# Fitting a helical minibinder to CutA

How does a protein grip a surface where small hydrophobic patches lie among amides, charges and exposed backbone? Covering the patches is favorable, but each polar group taken out of water needs a new partner. That is the problem at this site on the divalent-cation tolerance protein CutA from a Planctomycetales bacterium.

The target sequence: MNKIVEITTTVETVEAARELAEQMVVQHLAACVQITGPIESVYRWQGQLCKTSEYKCTMKTTLQCQDLAVEWMTREHPYQIPEILVQQCESSESYTRWLAQQLAPDIRP

The starting binder, with 94 residues and three helices: GLKERIEELRAILNELSAELHELDDRVQEADEAGDEAEKKAVIREWQRIFPEFAAIEILELEAVVELSGGKDKDAKRALKFLLEAAERAAESNQ

Here is the predicted structure of the unmutated complex.
């Protein structure tokens, strides 16, 4: 089994999720981004119980790209205090190879 | 002309891609072996080369957009994002 990295974050709108996903993929910081939502988030902020609607982005990247992806997301995330969770996952050799290829794809004539 | 420039840039991208893919395999091998020193060294080398791939990709996309007369909308959008990312990276280094 090979290892890949899964990174999760949340954003306020599906449009923000789509923009973040496209930026991550185009820059080769993630091979794919899955968008789920809407989700309901319940939390306390400044003493108030809040319920908000959010969208979850689940990104797949490599061990070698992890720090670059997290650095970019920390800098560019629309929230001041973003949820950015990083997990290393076991994966098949074929999926890990496909994933790594997306971060530096071969260009054929 | 533009076609020849695109072919030249793609050849460079393919060389860089091959180098990065060899390092991809070495990262997995080092991780499976539990060789943390080797894994960290290979990751640092990957991270050193990766920005060169991105820089050449910008040049290749610029040539592709020009050759298409701006009609390749996927290439134009990708180029826009890569240029914005490069500009933001330059700003944070100041």
């Amino acid at each position: 089994m090979n290892k890949i990295v899964e990174i999760t974050t949340t954003v306020e709108t599906v449009e923000a999720a789509r923009e973040l996903a496209e930026q991550m993929v185009v820059q080769h910081l993630a091979a794919c981004v899955q968008i789920t939502g809407p989700i309901e988030s319940v939390y306390r902020w400044q003493g108030q119980l809040c319920k908000t609607s959010e969208y979850k982005c689940t990104m797949k990247t490599t061990l070698q790209c992890q720090d670059l992806a997290v650095e970019w997301m920390t800098r560019e995330h629309p929230y001041q205090i973003p949820e950015i969770l990083v997990q290393q996952c076991e994966s098949s050799e074929s999926y890990t190879r496909w994933l790594a290829q997306q971060l530096a794809p071969d260009i054929r004539p | 002309g533009l076609k020849e420039r695109i072919e030249e840039l793609r050849a460079i991208l393919n060389e860089l891609s091959a180098e990065l893919h060899e390092l991809d395999d070495r990262v997995q091998e080092a991780d499976e072996a539990g060789d943390e020193a080797e894994k960290k060294a290979v990751i640092r080398e990957w991270q050193r080369i990766f920005p060169e791939f991105a820089a050449i990709e910008i040049l290749e996309l610029e040539a592709v957009v020009e050759l298409s007369g701006g009609k390749d909308k996927d290439a134009k959008r990708a180029l826009k994002f890569l240029l914005e990312a490069a500009e933001r990276a330059a700003e944070s280094n100041q």

All structures and effects on binding here are computed, and none has been tested by experiment. Each round alters the best design so far, the incumbent, and substitutions carry forward only when the variant ranks higher.

## Round 1

What follows from changing alanine 11 to glycine in the binder's first helix? The substitution is predicted to be neutral. Neither residue keeps steady contact with the target, so the methyl group appears dispensable.

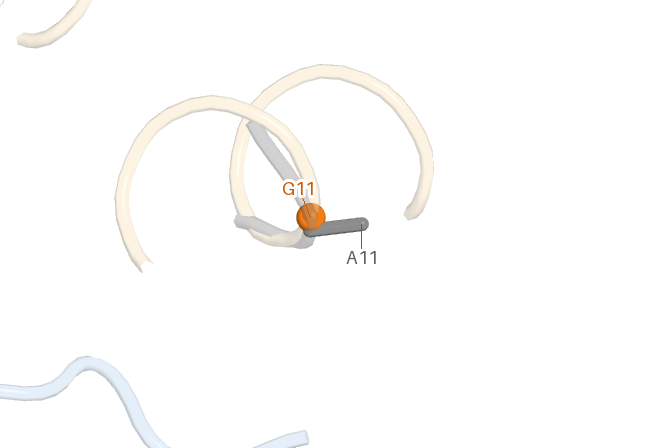
Alanine 11 to glycine, with no target residue near enough to draw; close-ups show old side chains in gray, new ones in orange and target residues in blue. These views use one predicted model apiece and draw its polar contacts as dashes; the text follows the consensus of the predictions, so the two can differ.

## Round 2

What about glutamine 47 to methionine in helix 2, with arginine 88 to isoleucine in helix 3? The pair ranks far lower. Met47 loses glutamine's hydrogen bond to the target's Gln64 backbone and only grazes Leu68. Ile88 lies against the target's Trp72, Arg75 and Glu76 but cannot keep the salt bridge to Glu76. Either lost polar interaction could matter.

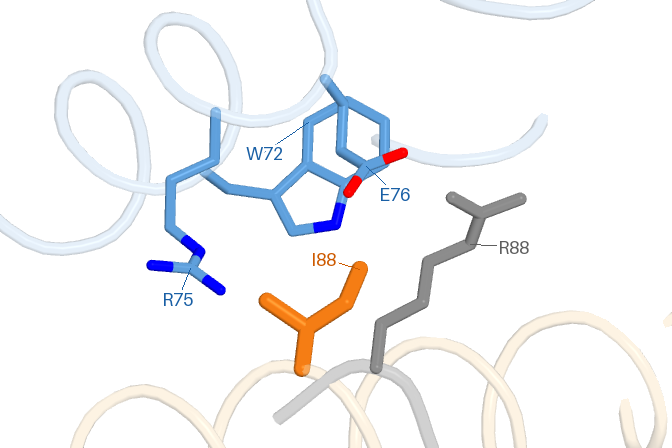
Arginine 88 to isoleucine, beside target Trp72, Arg75 and Glu76.

## Round 3

How does helix 1 take valine 27 to histidine and aspartate 31 to serine? The predicted loss is large. Val27 rested on the target's Leu63 and Gln64, while Asp31 formed a salt bridge with its Lys3. The variant cannot be placed reliably, so there are no new contacts to interpret.

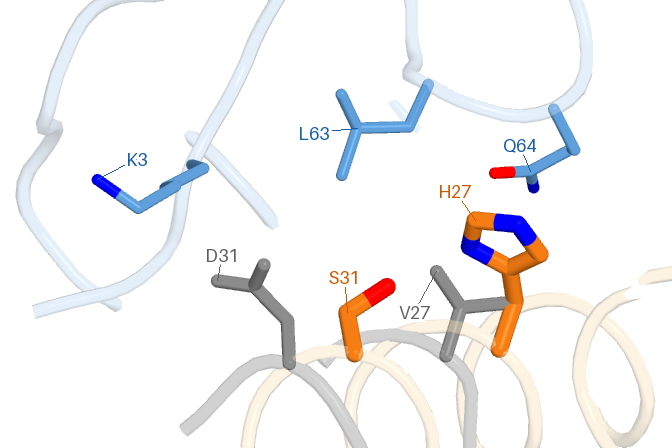
Valine 27 to histidine and aspartate 31 to serine, with target Lys3, Leu63 and Gln64.

## Round 4

Does alanine 78 to valine, in helix 3, make a difference? The ranking hardly moves. Valine settles against the target's Val26, which alanine only brushed, but the closer fit brings no evident advantage.

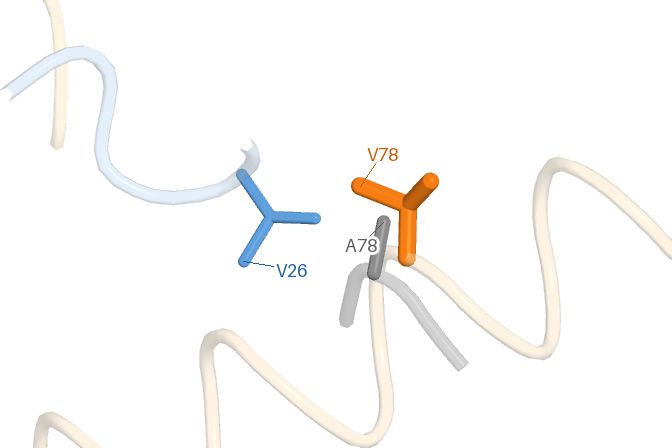
Alanine 78 to valine, beside target Val26.

## Round 5

What happens with phenylalanine 50 to valine in helix 2 and leucine 82 to phenylalanine in helix 3? By the model, binding becomes far less likely. The binder sits differently: position 50 leaves the target's His28 and Leu68 for Ala100 and Ala104, and position 82 leaves Val26 and Gln27 for Ser94. Shrinking one side chain while enlarging the other may spoil the original fit.

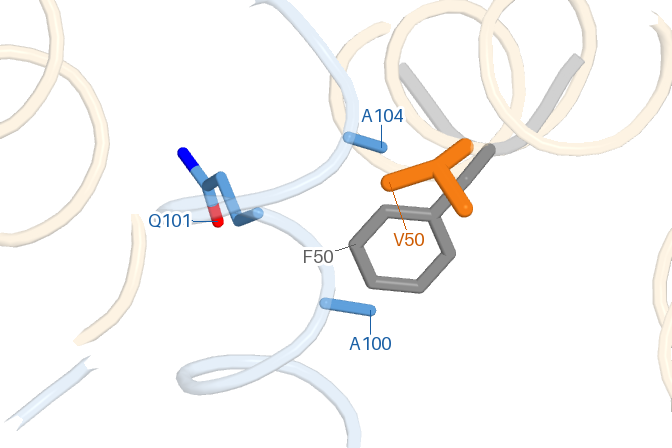
Phenylalanine 50 to valine, with the old binder overlaid on the new pose near target Ala100, Gln101 and Ala104.

## Round 6

And aspartate 31 to glutamine, with glutamate 57 to proline in helix 2? This is predicted to be strongly deleterious. Asp31 paired with the target's Lys3, and Glu57 hydrogen-bonded to its His28; now no dependable arrangement emerges. The lost charges or proline's tendency to break helices could be responsible.

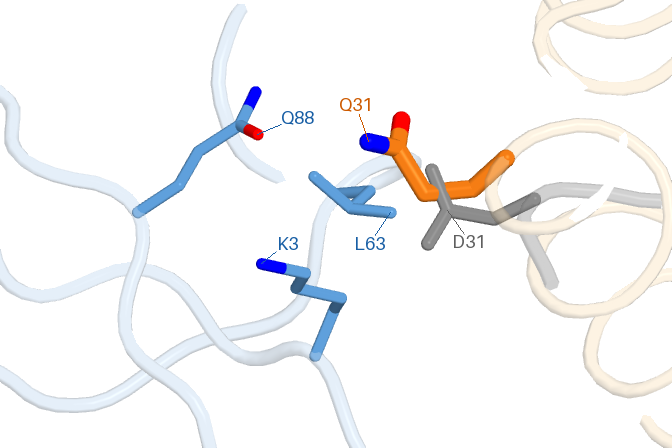
Aspartate 31 to glutamine, with target Lys3, Leu63 and Gln88.

## Round 7

Where do arginine 10 to tyrosine in helix 1 and isoleucine 43 to glutamate in helix 2 leave the design? It ranks far below the incumbent. Tyr10 extends contact from the target's Ile107 to Arg108 and Pro109. Glu43, however, trades packing against target Gln64 for a place beside negatively charged Asp67, and binder Gln47 loses its hydrogen bond. Repulsion is a plausible cause, though the pair does not isolate it.

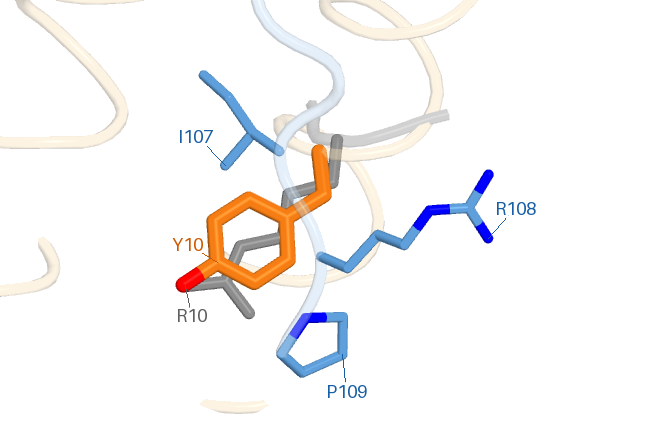
Arginine 10 to tyrosine, beside target Ile107, Arg108 and Pro109.

## Round 8

What of serine 17 to valine and aspartate 24 to asparagine, both in helix 1? Together they bring a predicted loss. Asn24 preserves the hydrogen bond to target Gln64 and the contact with Ala100. Val17 lacks the hydroxyl that bonded to the target's Asp106 and Ala104 backbone, making it the likelier cause.

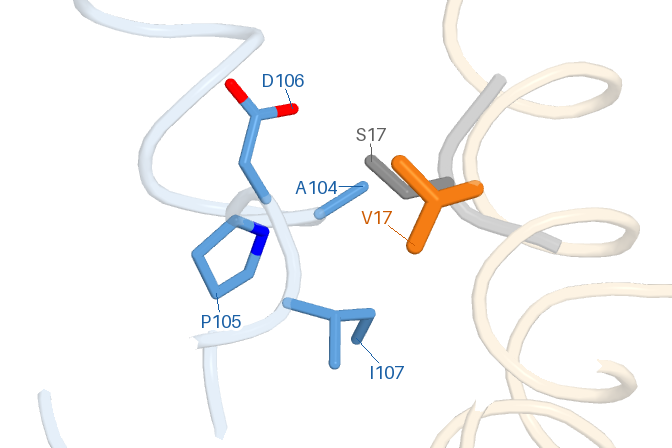
Serine 17 to valine, near target Ala104 through Ile107.

## Round 9

Does alanine 85 to glycine matter in helix 3? The variant ranks about level. Alanine leans on the target's Gln27, which glycine scarcely reaches, so this small contact seems to contribute little.

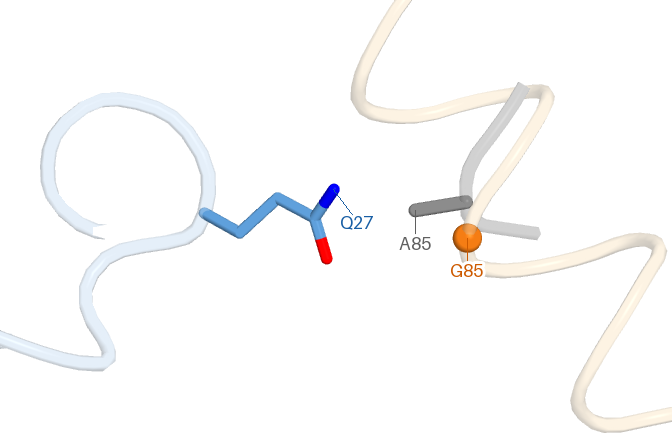
Alanine 85 to glycine, beside target Gln27.

## Round 10

How does arginine 88 to histidine fare? The prediction is neutral. A hydrogen bond replaces the salt bridge to target Glu76, and the ring also meets Arg75. A full positive charge appears unnecessary here.

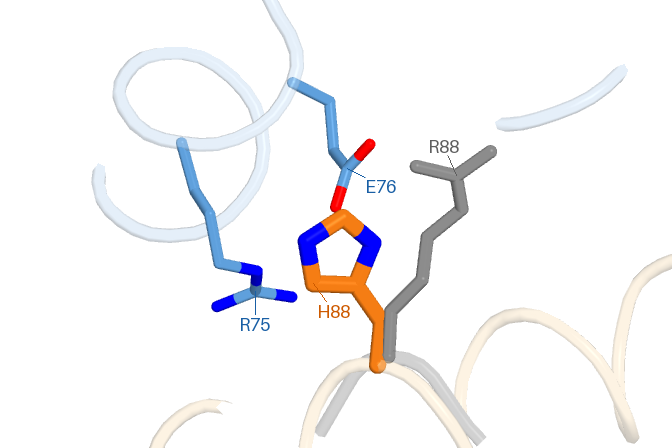
Arginine 88 to histidine, beside target Arg75 and Glu76.

## Round 11

What does serine 17 to tyrosine do? It is predicted to be deleterious. The ring lies against the target's Ala104 and Pro105, but serine's hydrogen bonds disappear, as they did with valine. Tyrosine probably holds its hydroxyl too far out to serve the same partners.

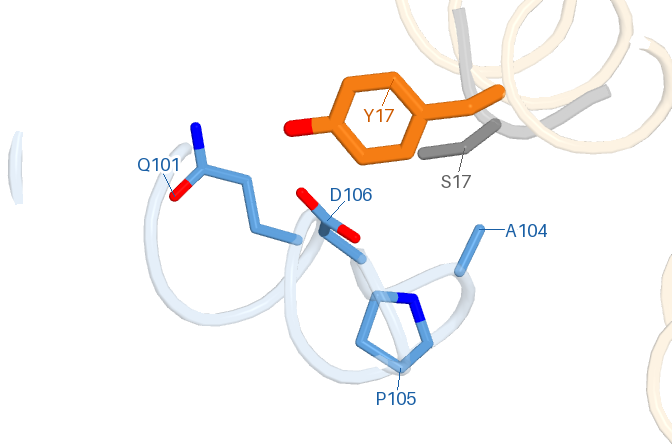
Serine 17 to tyrosine, with target Gln101, Ala104, Pro105 and Asp106.

## Round 12

How does helix 2 take phenylalanine 50 to histidine and phenylalanine 53 to tyrosine? The pair ranks higher and becomes the incumbent. His50 gives up contact with target Leu68 but stays against His28 and hydrogen-bonds to the backbone of His28 and Leu103. Tyr53 retains the packing against target His28, Ala104 and Pro105 while adding a bond to the Pro105 backbone.

Both substitutions keep a flat ring and supply a partner for polar backbone groups. That may explain the gain, although their shares cannot be separated here.

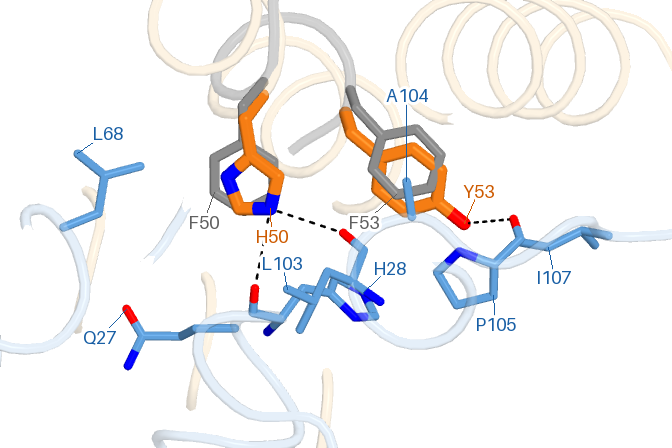
Phenylalanine 50 to histidine and phenylalanine 53 to tyrosine, with target residues including His28, Leu68, Leu103 and Pro105.

## Round 13

What follows from tyrosine 53 to phenylalanine, with arginine 88 to serine? The combination is predicted to be neutral, so Tyr53 and Arg88 stay. Phe53 still touches the target's His28 and Pro105 without the backbone bond, while Ser88 hydrogen-bonds to its Glu76. This hints that His50 matters more than the tyrosine hydroxyl, though the second substitution clouds the comparison.

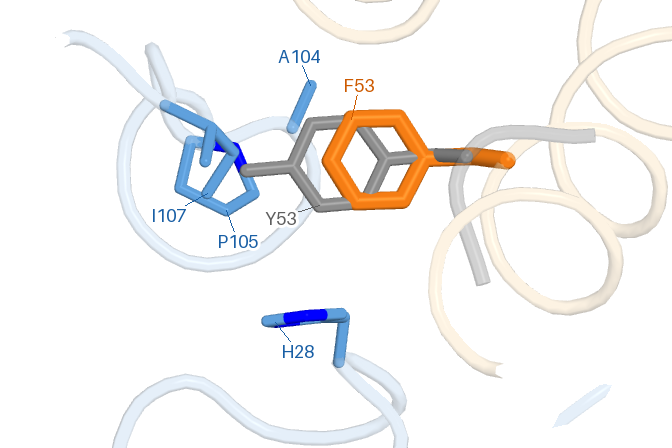
Tyrosine 53 to phenylalanine, with target His28, Ala104, Pro105 and Ile107.

## Round 14

What about phenylalanine 81 to leucine in helix 3? This is a predicted gain, and Leu81 joins the incumbent. Leucine covers the same target residues, Glu22, Gln23 and Val26, and its own backbone now hydrogen-bonds to Gln23. Binder His50 also picks up contact with target Leu68. The smaller side chain may let the helices seat more comfortably.

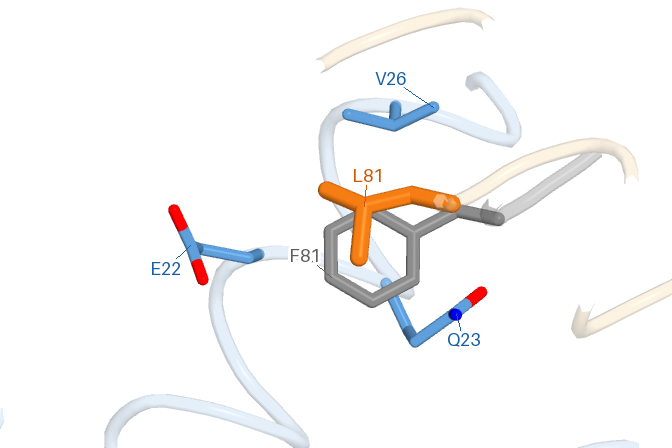
Phenylalanine 81 to leucine, beside target Glu22, Gln23 and Val26.

## Round 15

Does aspartate 24 to glutamate make a difference? The model makes this variant far less likely to bind. Glu24 lies against the target's Gln64, Cys65 and Leu68, abandoning the Gln64 hydrogen bond and the Ala100 contact. Binder Asn14, Ser17 and His21 also lose packing, suggesting that one extra methylene displaces helix 1 even though the charge is unchanged.

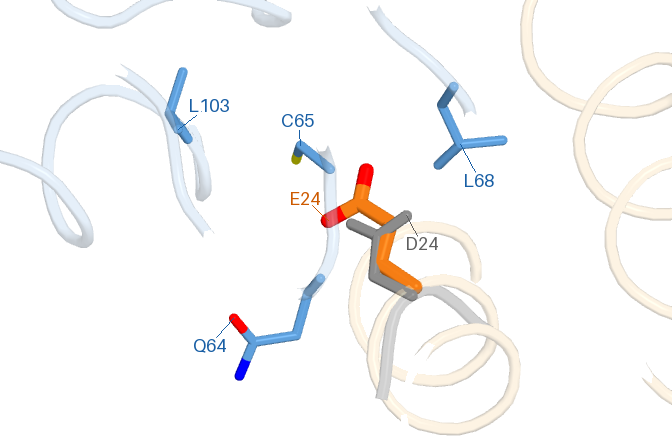
Aspartate 24 to glutamate, with the old binder overlaid on the new pose near target Gln64, Cys65, Leu68 and Leu103.

## Round 16

How do asparagine 14 to threonine and leucine 20 to phenylalanine fare in helix 1? They give a large predicted loss. Thr14 only skims the target's Ile107, whose backbone asparagine bonded. Phe20 stays on target Ala104, but binder Val27, Gln47 and His50 lose or change contacts. The missing bond, the added bulk or both may be at fault.

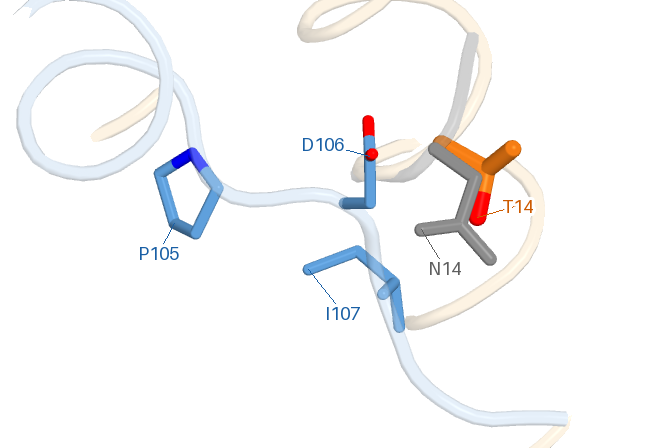
Asparagine 14 to threonine, near target Pro105, Asp106 and Ile107.

## Round 17

What does leucine 82 to isoleucine do? The variant ranks lower. Isoleucine keeps contact with the target's Val26 but loses Gln27. Since the two side chains are isomers, shape seems to matter beyond hydrophobicity.

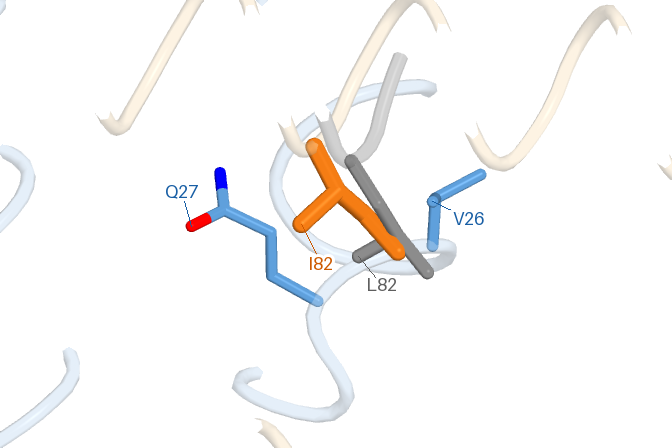
Leucine 82 to isoleucine, beside target Val26 and Gln27.

## Round 18

And leucine 82 to lysine? It is predicted to be deleterious. Lysine touches target Val26 and bonds to its backbone, yet also misses Gln27, while binder Leu81 loses its bond to target Gln23. A new hydrogen bond apparently cannot replace leucine's fit.

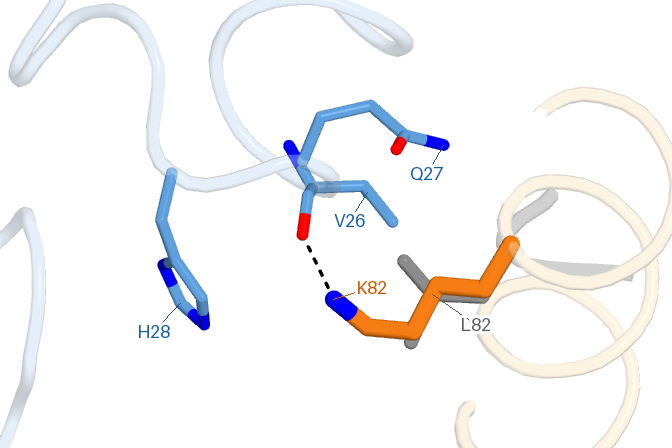
Leucine 82 to lysine, beside target Val26, Gln27 and His28.

## Round 19

What comes of isoleucine 43 to glutamine? By the model, binding is less likely. Gln43 stays against target Gln64 and adds a bond to the Leu63 backbone, but binder Asp24 and Val27 lose packing and Gln47 loses its hydrogen bond. Val27 and Gln47 suffer likewise in the Glu43 variant, so isoleucine may help organize its neighbors.

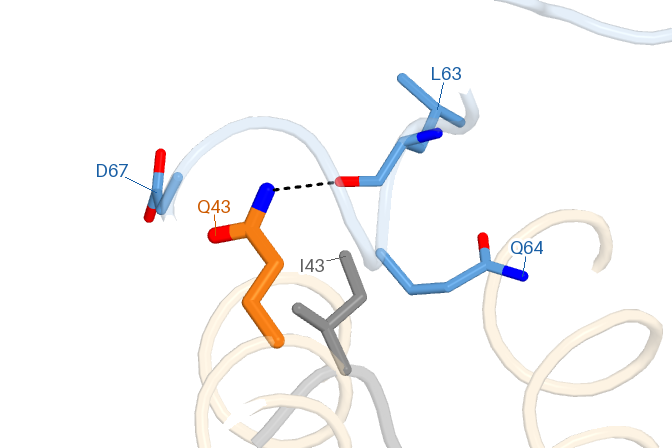
Isoleucine 43 to glutamine, beside target Leu63, Gln64 and Asp67.

## What does this target want?

The best design carries phenylalanine 50 to histidine, phenylalanine 53 to tyrosine and phenylalanine 81 to leucine. It ranks far higher than the start, and its interface is predicted with confidence.

Its sequence: GLKERIEELRAILNELSAELHELDDRVQEADEAGDEAEKKAVIREWQRIHPEYAAIEILELEAVVELSGGKDKDAKRALKLLLEAAERAAESNQ

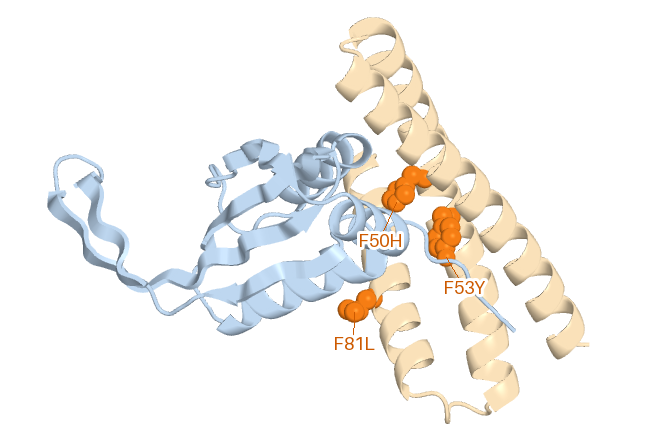
The final complex, with the target pale blue, the binder pale orange and side chains that differ from the start as orange spheres.

The predictions favor side chains that pack while satisfying the target's backbone. In binder helix 2, that means the polar rings His50 and Tyr53, though the tyrosine hydroxyl may be optional, with hydrophobic Ile43 against target Gln64. Helix 3 does best with leucines at 81 and 82 around target Val26. Helix 1 favors short polar residues, Ser17 and Asp24. The polar contacts of binder Asn14, Asp31, Gln47 and Glu57 look worth keeping, though the evidence comes only from paired substitutions. Positions 11, 78, 85 and 88 tolerate the single changes tried.

The predictions argue against bulk at 17, extra length at 24, polar replacements at 43, isoleucine or lysine at 82, and probably proline within a helix. They favor a new hydrogen bond only where the surrounding fit largely survives.